# Editing a minibinder against a Jiangella GntR family regulator

The target is a GntR family transcriptional regulator from Jiangella.

Target sequence: MEEEPPSPIEGPGYRWENLADLLAGQIEAGQIPPDAKLPSLRELSETYDVSLNTAKAAVKDLRERGLVVTWHGGGSYAIGPRTKERRDRRLQRPSEDPGDAAPGA

Starting binder sequence: SSSDRKKLRRLLREVLKGGLSYLSSLASDPEKADSFFNKMRSLLTKKDLKLSKKDKKRFRRILISALATTNFSPEQTQQIRELVILIRRQ

Predicted complex (target, then binder):
Amino acid sequence: MEEEPPSPIEGPGYRWENLADLLAGQIEAGQIPPDAKLPSLRELSETYDVSLNTAKAAVKDLRERGLVVTWHGGGSYAIGPRTKERRDRRLQRPSEDPGDAAPGA
Amino acid sequence: SSSDRKKLRRLLREVLKGGLSYLSSLASDPEKADSFFNKMRSLLTKKDLKLSKKDKKRFRRILISALATTNFSPEQTQQIRELVILIRRQ
Repeated sequence: MEEEPPSPIEGPGYRWENLADLLAGQIEAGQIPPDAKLPSLRELSETYDVSLNTAKAAVKDLRERGLVVTWHGGGSYAIGPRTKERRDRRLQRPSEDPGDAAPGA
Repeated sequence: SSSDRKKLRRLLREVLKGGLSYLSSLASDPEKADSFFNKMRSLLTKKDLKLSKKDKKRFRRILISALATTNFSPEQTQQIRELVILIRRQ
């Protein structure tokens, strides 16, 4: 029998930090592709056997690192061309997309 | 069914015996990986094919560790997450 591998979540440090690092690695390696939706907080909690608060903290850390963008309504997405474009549009017009853009802007 | 239980036992034994090495072999072989994930998902969905508590813990540990150590494709990564959840819900 091959030796059982160590748990990446149960190692030294806080569980949210370990989960955040695991997800960051997946984003950086393209296992969660650019612009792809991250698993929901419930899915993360169930997959990695962590509390919803732990999953929430991990995703918050990913946002602070610039690896994830979250929209109102709760969806989080790995940073990519489309999420950067939506984020940039929101920063200019945070309440809504007006539908008409200035020519050449 | 008796045939399904034998198939599940065989697949599980390969994972438990090979651990991370078995999972890594799937990352380099998309057709083998698709076959493994589809068969395992189908078998674990069946209510009469429960894994023991010990086997569930070991299987989940191997899958989660593989997510941290092996560069799976996006599709394979999602399939592994789905298996972990399916095992947990069993």

All structures and binding effects described here are computed predictions, and none has been measured.

## Helix 5 and the loop leading into it

Round 1 makes two binder edits, T70V in the loop between helices 4 and 5, and R88K in helix 5. The backbone of T70 hydrogen-bonds to target Q31, while R88 rests against target E46 and D49 and forms a salt bridge with the latter. Predicted affinity, with the starting design as reference, increases, and both edits carry forward.

V70 keeps the backbone bond, and K88 keeps the contact with target E46 and the bridge to D49. Hydrogen bonds also appear from binder R60 to the backbone of target T47, and from the backbone of binder L67 to target Q26. Helix 4 may be seating better, but neither edit can be credited alone.

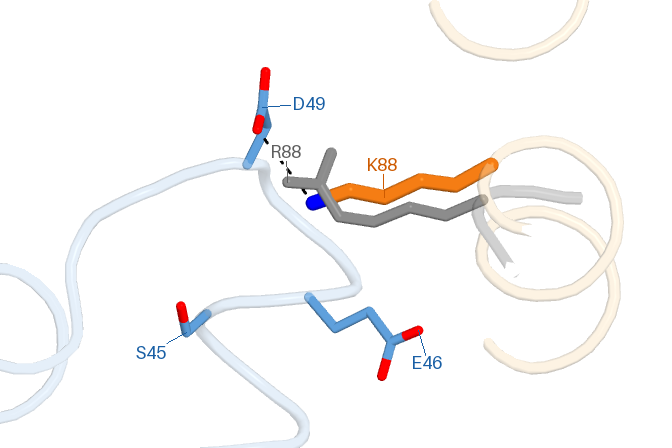
R88K near target S45, E46 and D49, with the old side chain in gray, the new one in orange and target residues in blue. These views use one predicted model apiece and draw its polar contacts as dashes; the text follows the consensus of the predictions, so the two can differ.

Round 2 tries R81I in helix 5, where the arginine lies across target P39 and T47. Compared with the best design so far, the variant's predicted grip loosens, so R81 stays. Isoleucine still touches target T47 but loses P39, probably because a short, branched side chain cannot span the same surface.

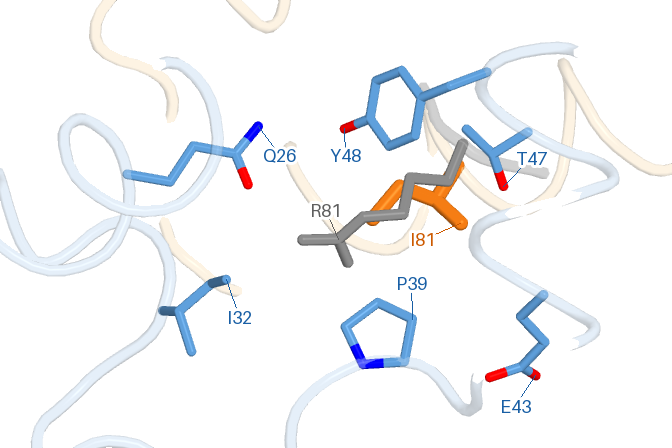
R81I with target Q26, I32, P39, E43, T47 and Y48.

Round 3 makes S2N in helix 1, at a serine with no lasting target contact. The call on predicted binding: no real difference, and S2 stays. Asparagine finds no partner either, as you might expect for a polar swap away from the interface.

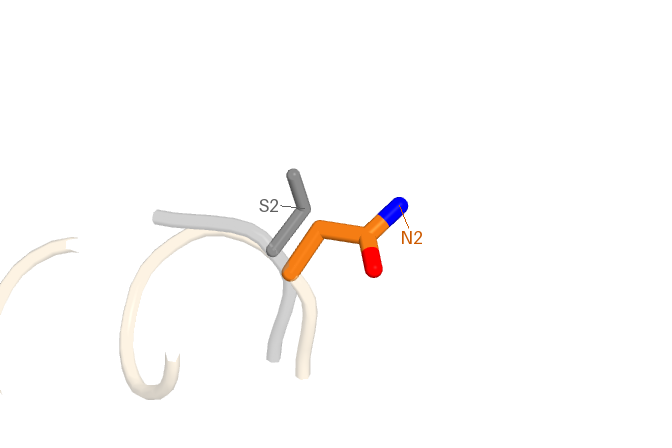
S2N, with no target residue close enough to draw.

Round 4 tries I85N in helix 5, replacing an isoleucine that sits against target E43 and E46. This is likely a large setback for predicted binding, and it is dropped. The variant has no reliable bound arrangement from which to read contacts. Glutamates have nonpolar carbons beneath their charged tips, and isoleucine plausibly covers these better than a polar amide can.

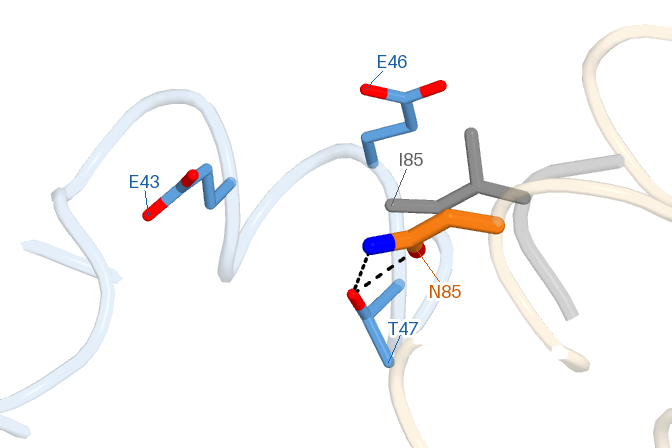
I85N beside target E43, E46 and T47.

Round 5 makes F72M in the loop, where the phenylalanine only grazes target Q31. Taken on its own, the edit appears to disfavor binding in the prediction, so F72 stays. Methionine grazes the same residue, while binder R58 gains a salt bridge to target E2 and binder R61 stops resting against target E4. The ring may help organize the binder itself, but the local contacts do not explain the loss.

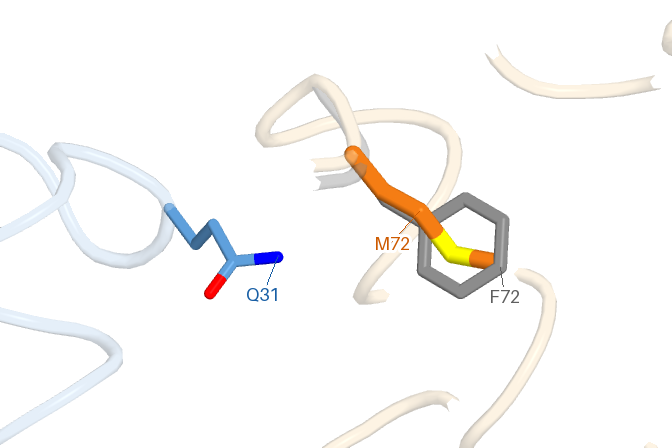
F72M next to target Q31.

## Facing the target's acidic residues

Round 6 tries R60A in helix 4, removing the arginine that hydrogen-bonds to the backbone of target T47. Predicted affinity decreases relative to the best design so far, and R60 stays. Alanine makes no lasting contact, and the salt bridge from binder K88 to target D49 also disappears. The arginine's reach seems to help hold this edge of the interface together.

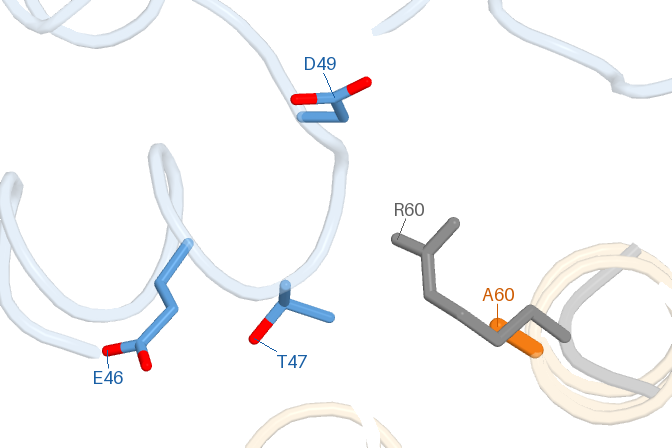
R60A with target E46, T47 and D49.

Round 7 combines K57E in helix 4 with K88V in helix 5. K57 brushes target E4, while K88 contacts target E46 and pairs with D49. The modelled grip loosens sharply, and neither edit is kept. No dependable docking emerges. Removing two positive charges and adding a negative one probably suits this acidic surface poorly, though the blame cannot be divided between the edits.

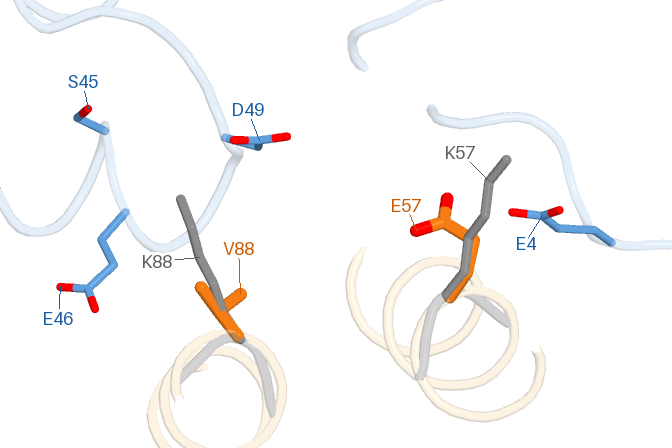
K88V and K57E laid onto the earlier design's pose, with target E4, S45, E46 and D49.

Round 8 makes I85D, again replacing the isoleucine against target E43 and E46. The call on predicted binding: far worse, so I85 stays. The binder's position on the target becomes uncertain. Charge repulsion may contribute, but neutral asparagine also fares badly here, so the loss of hydrophobic surface is the explanation that fits both.

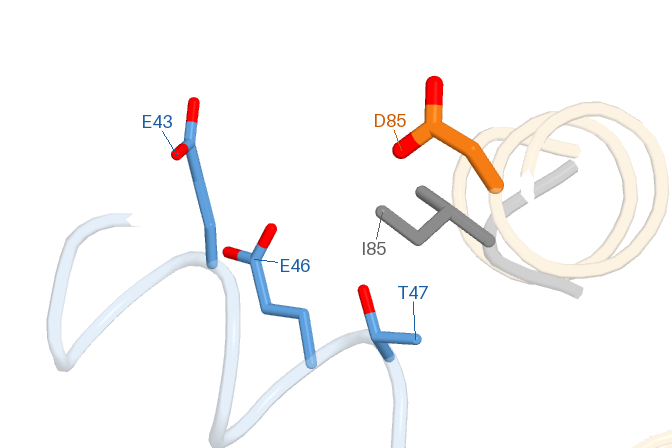
I85D beside target E43, E46 and T47.

## Helix 4 and the adjoining loop

Round 9 introduces N71P in the loop, where the asparagine lightly touches target A29 and Q31. This is likely an improvement in predicted binding, and it joins T70V and R88K in the best design so far. Proline only skims target Q31, so new contacts do not account for the gain. Its ring restricts the backbone and may hold the loop in a shape suited to binding.

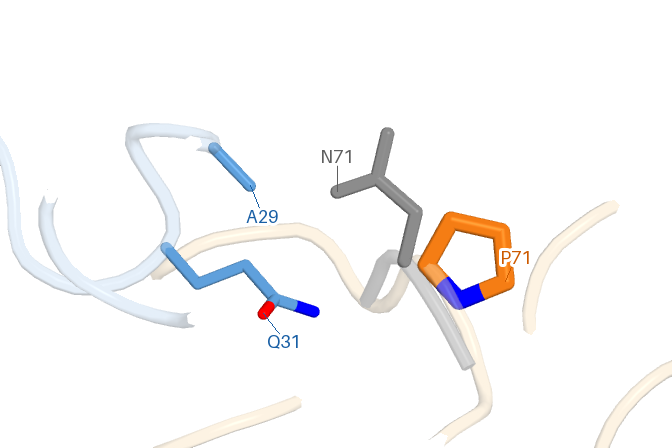
N71P near target A29 and Q31.

Round 10 tries A68Y in helix 4, where the alanine nestles against target P8 and L22. Taken on its own, the edit is predicted to disfavor binding strongly, and it is discarded. Tyrosine touches the same residues, but its neighbors suffer: binder R61 loses target S7, binder I64 loses target P8, and binder L67 loses its backbone bond to target Q26. The likely problem is bulk, with the ring propping the helix away from the surface.

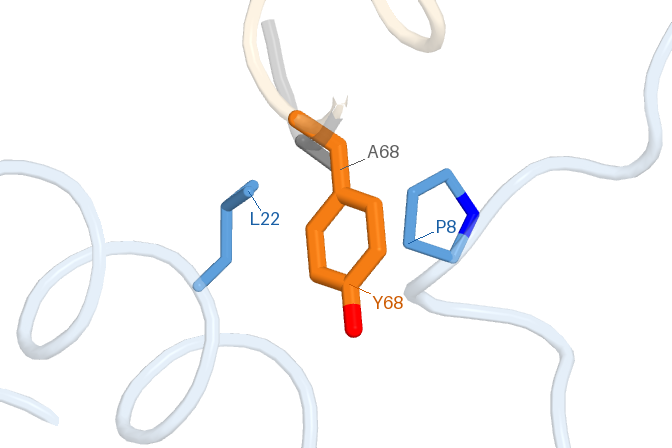
A68Y against target P8 and L22.

Round 11 makes K54L, earlier in helix 4, at a lysine with no persistent target contact. Computed affinity decreases against the best design so far, and K54 stays. Leucine has no persistent contact either. Binder I85 regains a contact with target E43 that comes and goes between designs, which does not explain the drop. Weaker long-range attraction to the target's acidic N-terminus is one possibility.

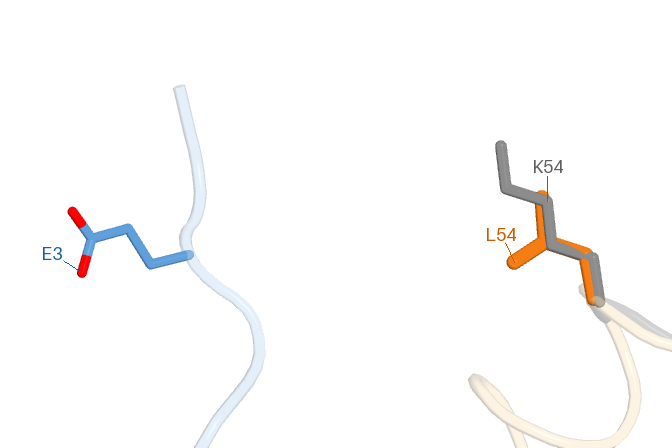
K54L with target E3.

Round 12 tries A68L, at the alanine tucked against target P8 and L22. The predicted grip loosens greatly, so A68 stays. This variant cannot be placed on the target with confidence. Since an aliphatic and an aromatic replacement both do badly, the site probably has room for little more than a methyl group.

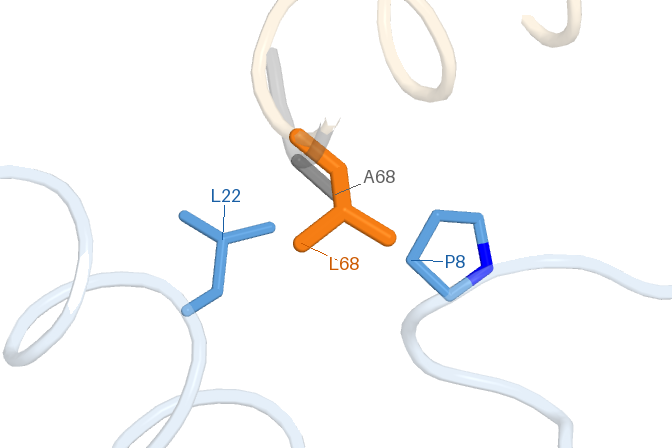
A68L against target P8 and L22.

Round 13 makes L67V next door. The leucine leans on target Y48, and its backbone hydrogen-bonds to target Q26. The call on predicted binding: far worse, and L67 stays. There is no trustworthy complex to inspect. Valine is still hydrophobic, but it is shorter and branches close to the backbone, so it may both fall short of the tyrosine and destabilize the helix.

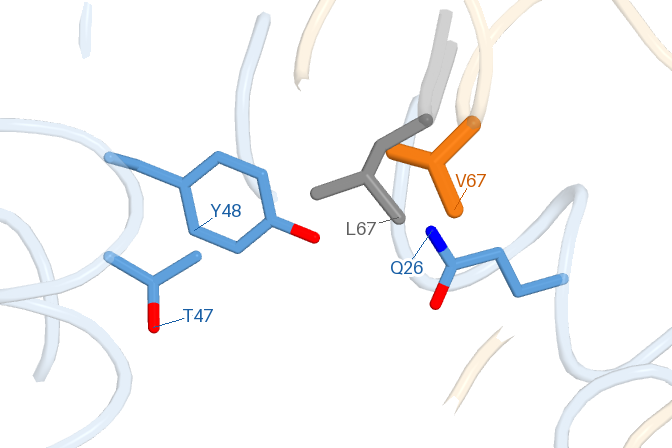
L67V with target Q26, T47 and Y48.

## Along helix 5 and away from the interface

Round 14 pairs R58H in helix 4 with P74Y in helix 5. R58 touches target M1 in the starting design but has no stable contact in the best design so far, while P74 sits against target Q31 and P33. The pair is likely a setback for predicted binding, and both edits are dropped.

H58 brushes target E3 and E4, and Y74 keeps the proline's contacts while adding target A36. Touching more residues is evidently not enough. The lost positive charge or the lost proline near the start of the helix could be responsible, but this round cannot separate them.

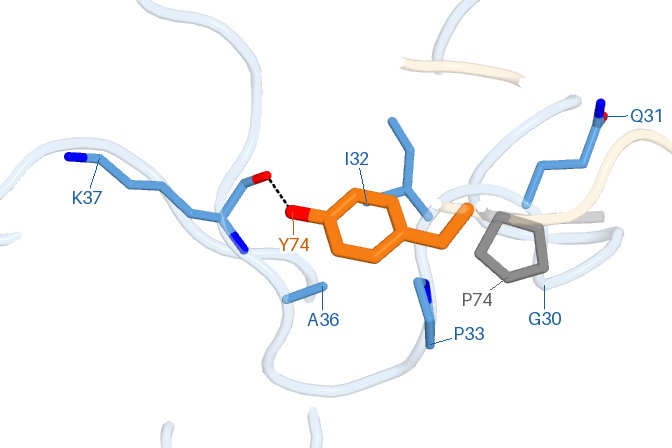
P74Y with target G30, Q31, I32, P33, A36 and K37.

Round 15 makes V84A in helix 5, where the valine presses on target T47. Taken on its own, the edit appears to favor binding in the prediction, and it is carried forward. Alanine hardly reaches that threonine, but binder I85 now contacts target E43 and T47, and binder R60 adds a hydrogen bond to the backbone of target E46. The smaller side chain may let its neighbors settle closer, and alanine's preference for helices could help too.

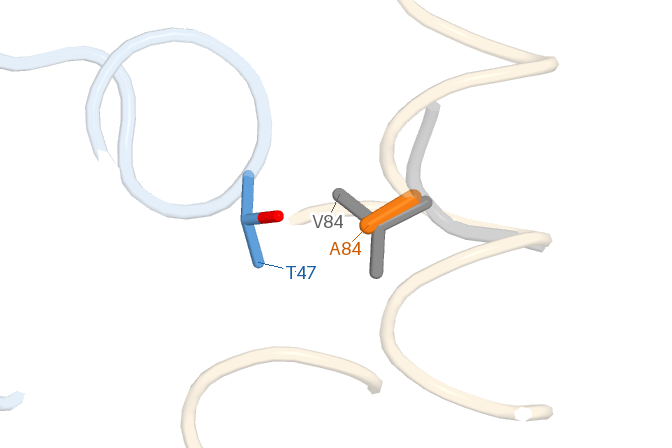
V84A beside target T47.

Round 16 tries K88L, replacing the lysine that lies along target E46 and bridges to D49. Predicted affinity decreases steeply from the best design so far, so K88 stays. Leucine keeps the contact with target E46 but cannot form the salt bridge, and binder I85 loses target T47. This suggests that the charge matters at position 88, which also fits the less clear-cut evidence from K88V in round 7.

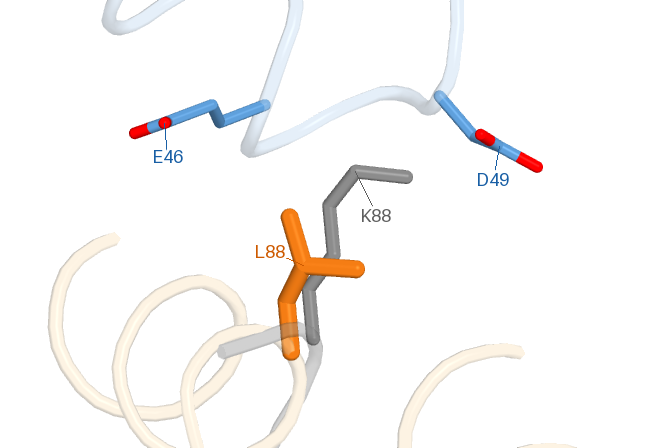
K88L near target E46 and D49.

Round 17 combines L16F in helix 1 with D55N in helix 4, neither position having a sustained target contact. The predicted grip neither tightens nor loosens appreciably, and the edits are not kept. Neither new residue engages the target, although binder R61 loses its salt bridge to target E4. That bridge may be dispensable, or the two edits may have offsetting effects.

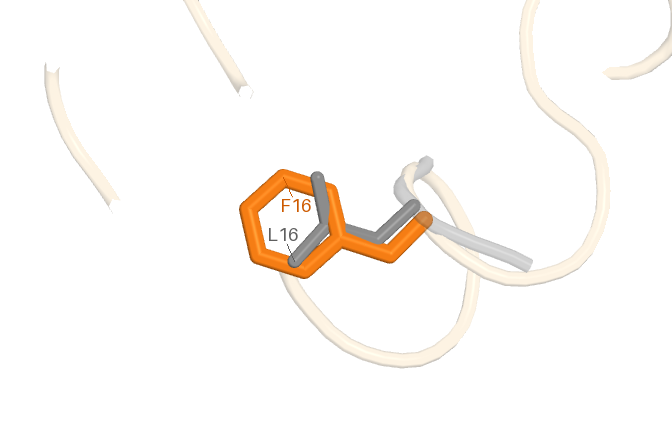
L16F, with no target residue close enough to draw.

## The interface as a whole

The best design overall comes from round 15 and carries T70V, N71P, V84A and R88K. It is predicted to bind far better than the starting design, and its interface is modelled with confidence.

Final binder sequence: SSSDRKKLRRLLREVLKGGLSYLSSLASDPEKADSFFNKMRSLLTKKDLKLSKKDKKRFRRILISALATVPFSPEQTQQIRELAILIKRQ

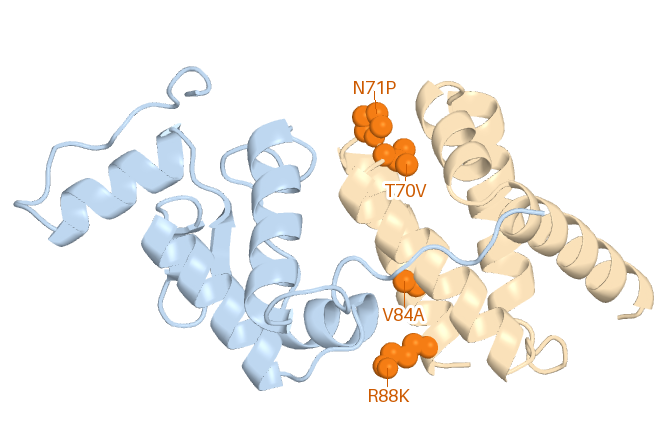
The whole final complex, with the target in pale blue, the binder in pale orange and side chains that differ from the start as orange spheres.

On helix 4, the predictions favor a closely fitted hydrophobic face: a small A68 against target P8 and L22, and a full-length L67 against target Y48. Binder R60 supplies hydrogen bonds to the backbone of target E46 and T47. Binder R61, I62, I64 and S65 line the target's acidic, proline-rich N-terminal stretch, though no edit tests them.

In the loop, the predictions favor proline at 71 and phenylalanine at 72, with the backbones of binder V70 and F72 bonding to target Q31. On helix 5, they favor a long R81 reaching target P39, a small A84, a hydrophobic I85 over target E43, E46 and T47, and a positive charge at 88 for target D49. Binder R89 also pairs with target E46, but is untested.

The things to avoid in the binder, by these predictions, are bulk at 68, shorter side chains at 60, 67 or 81, polar or acidic residues at 85, and the removal of positive charges facing this acidic target.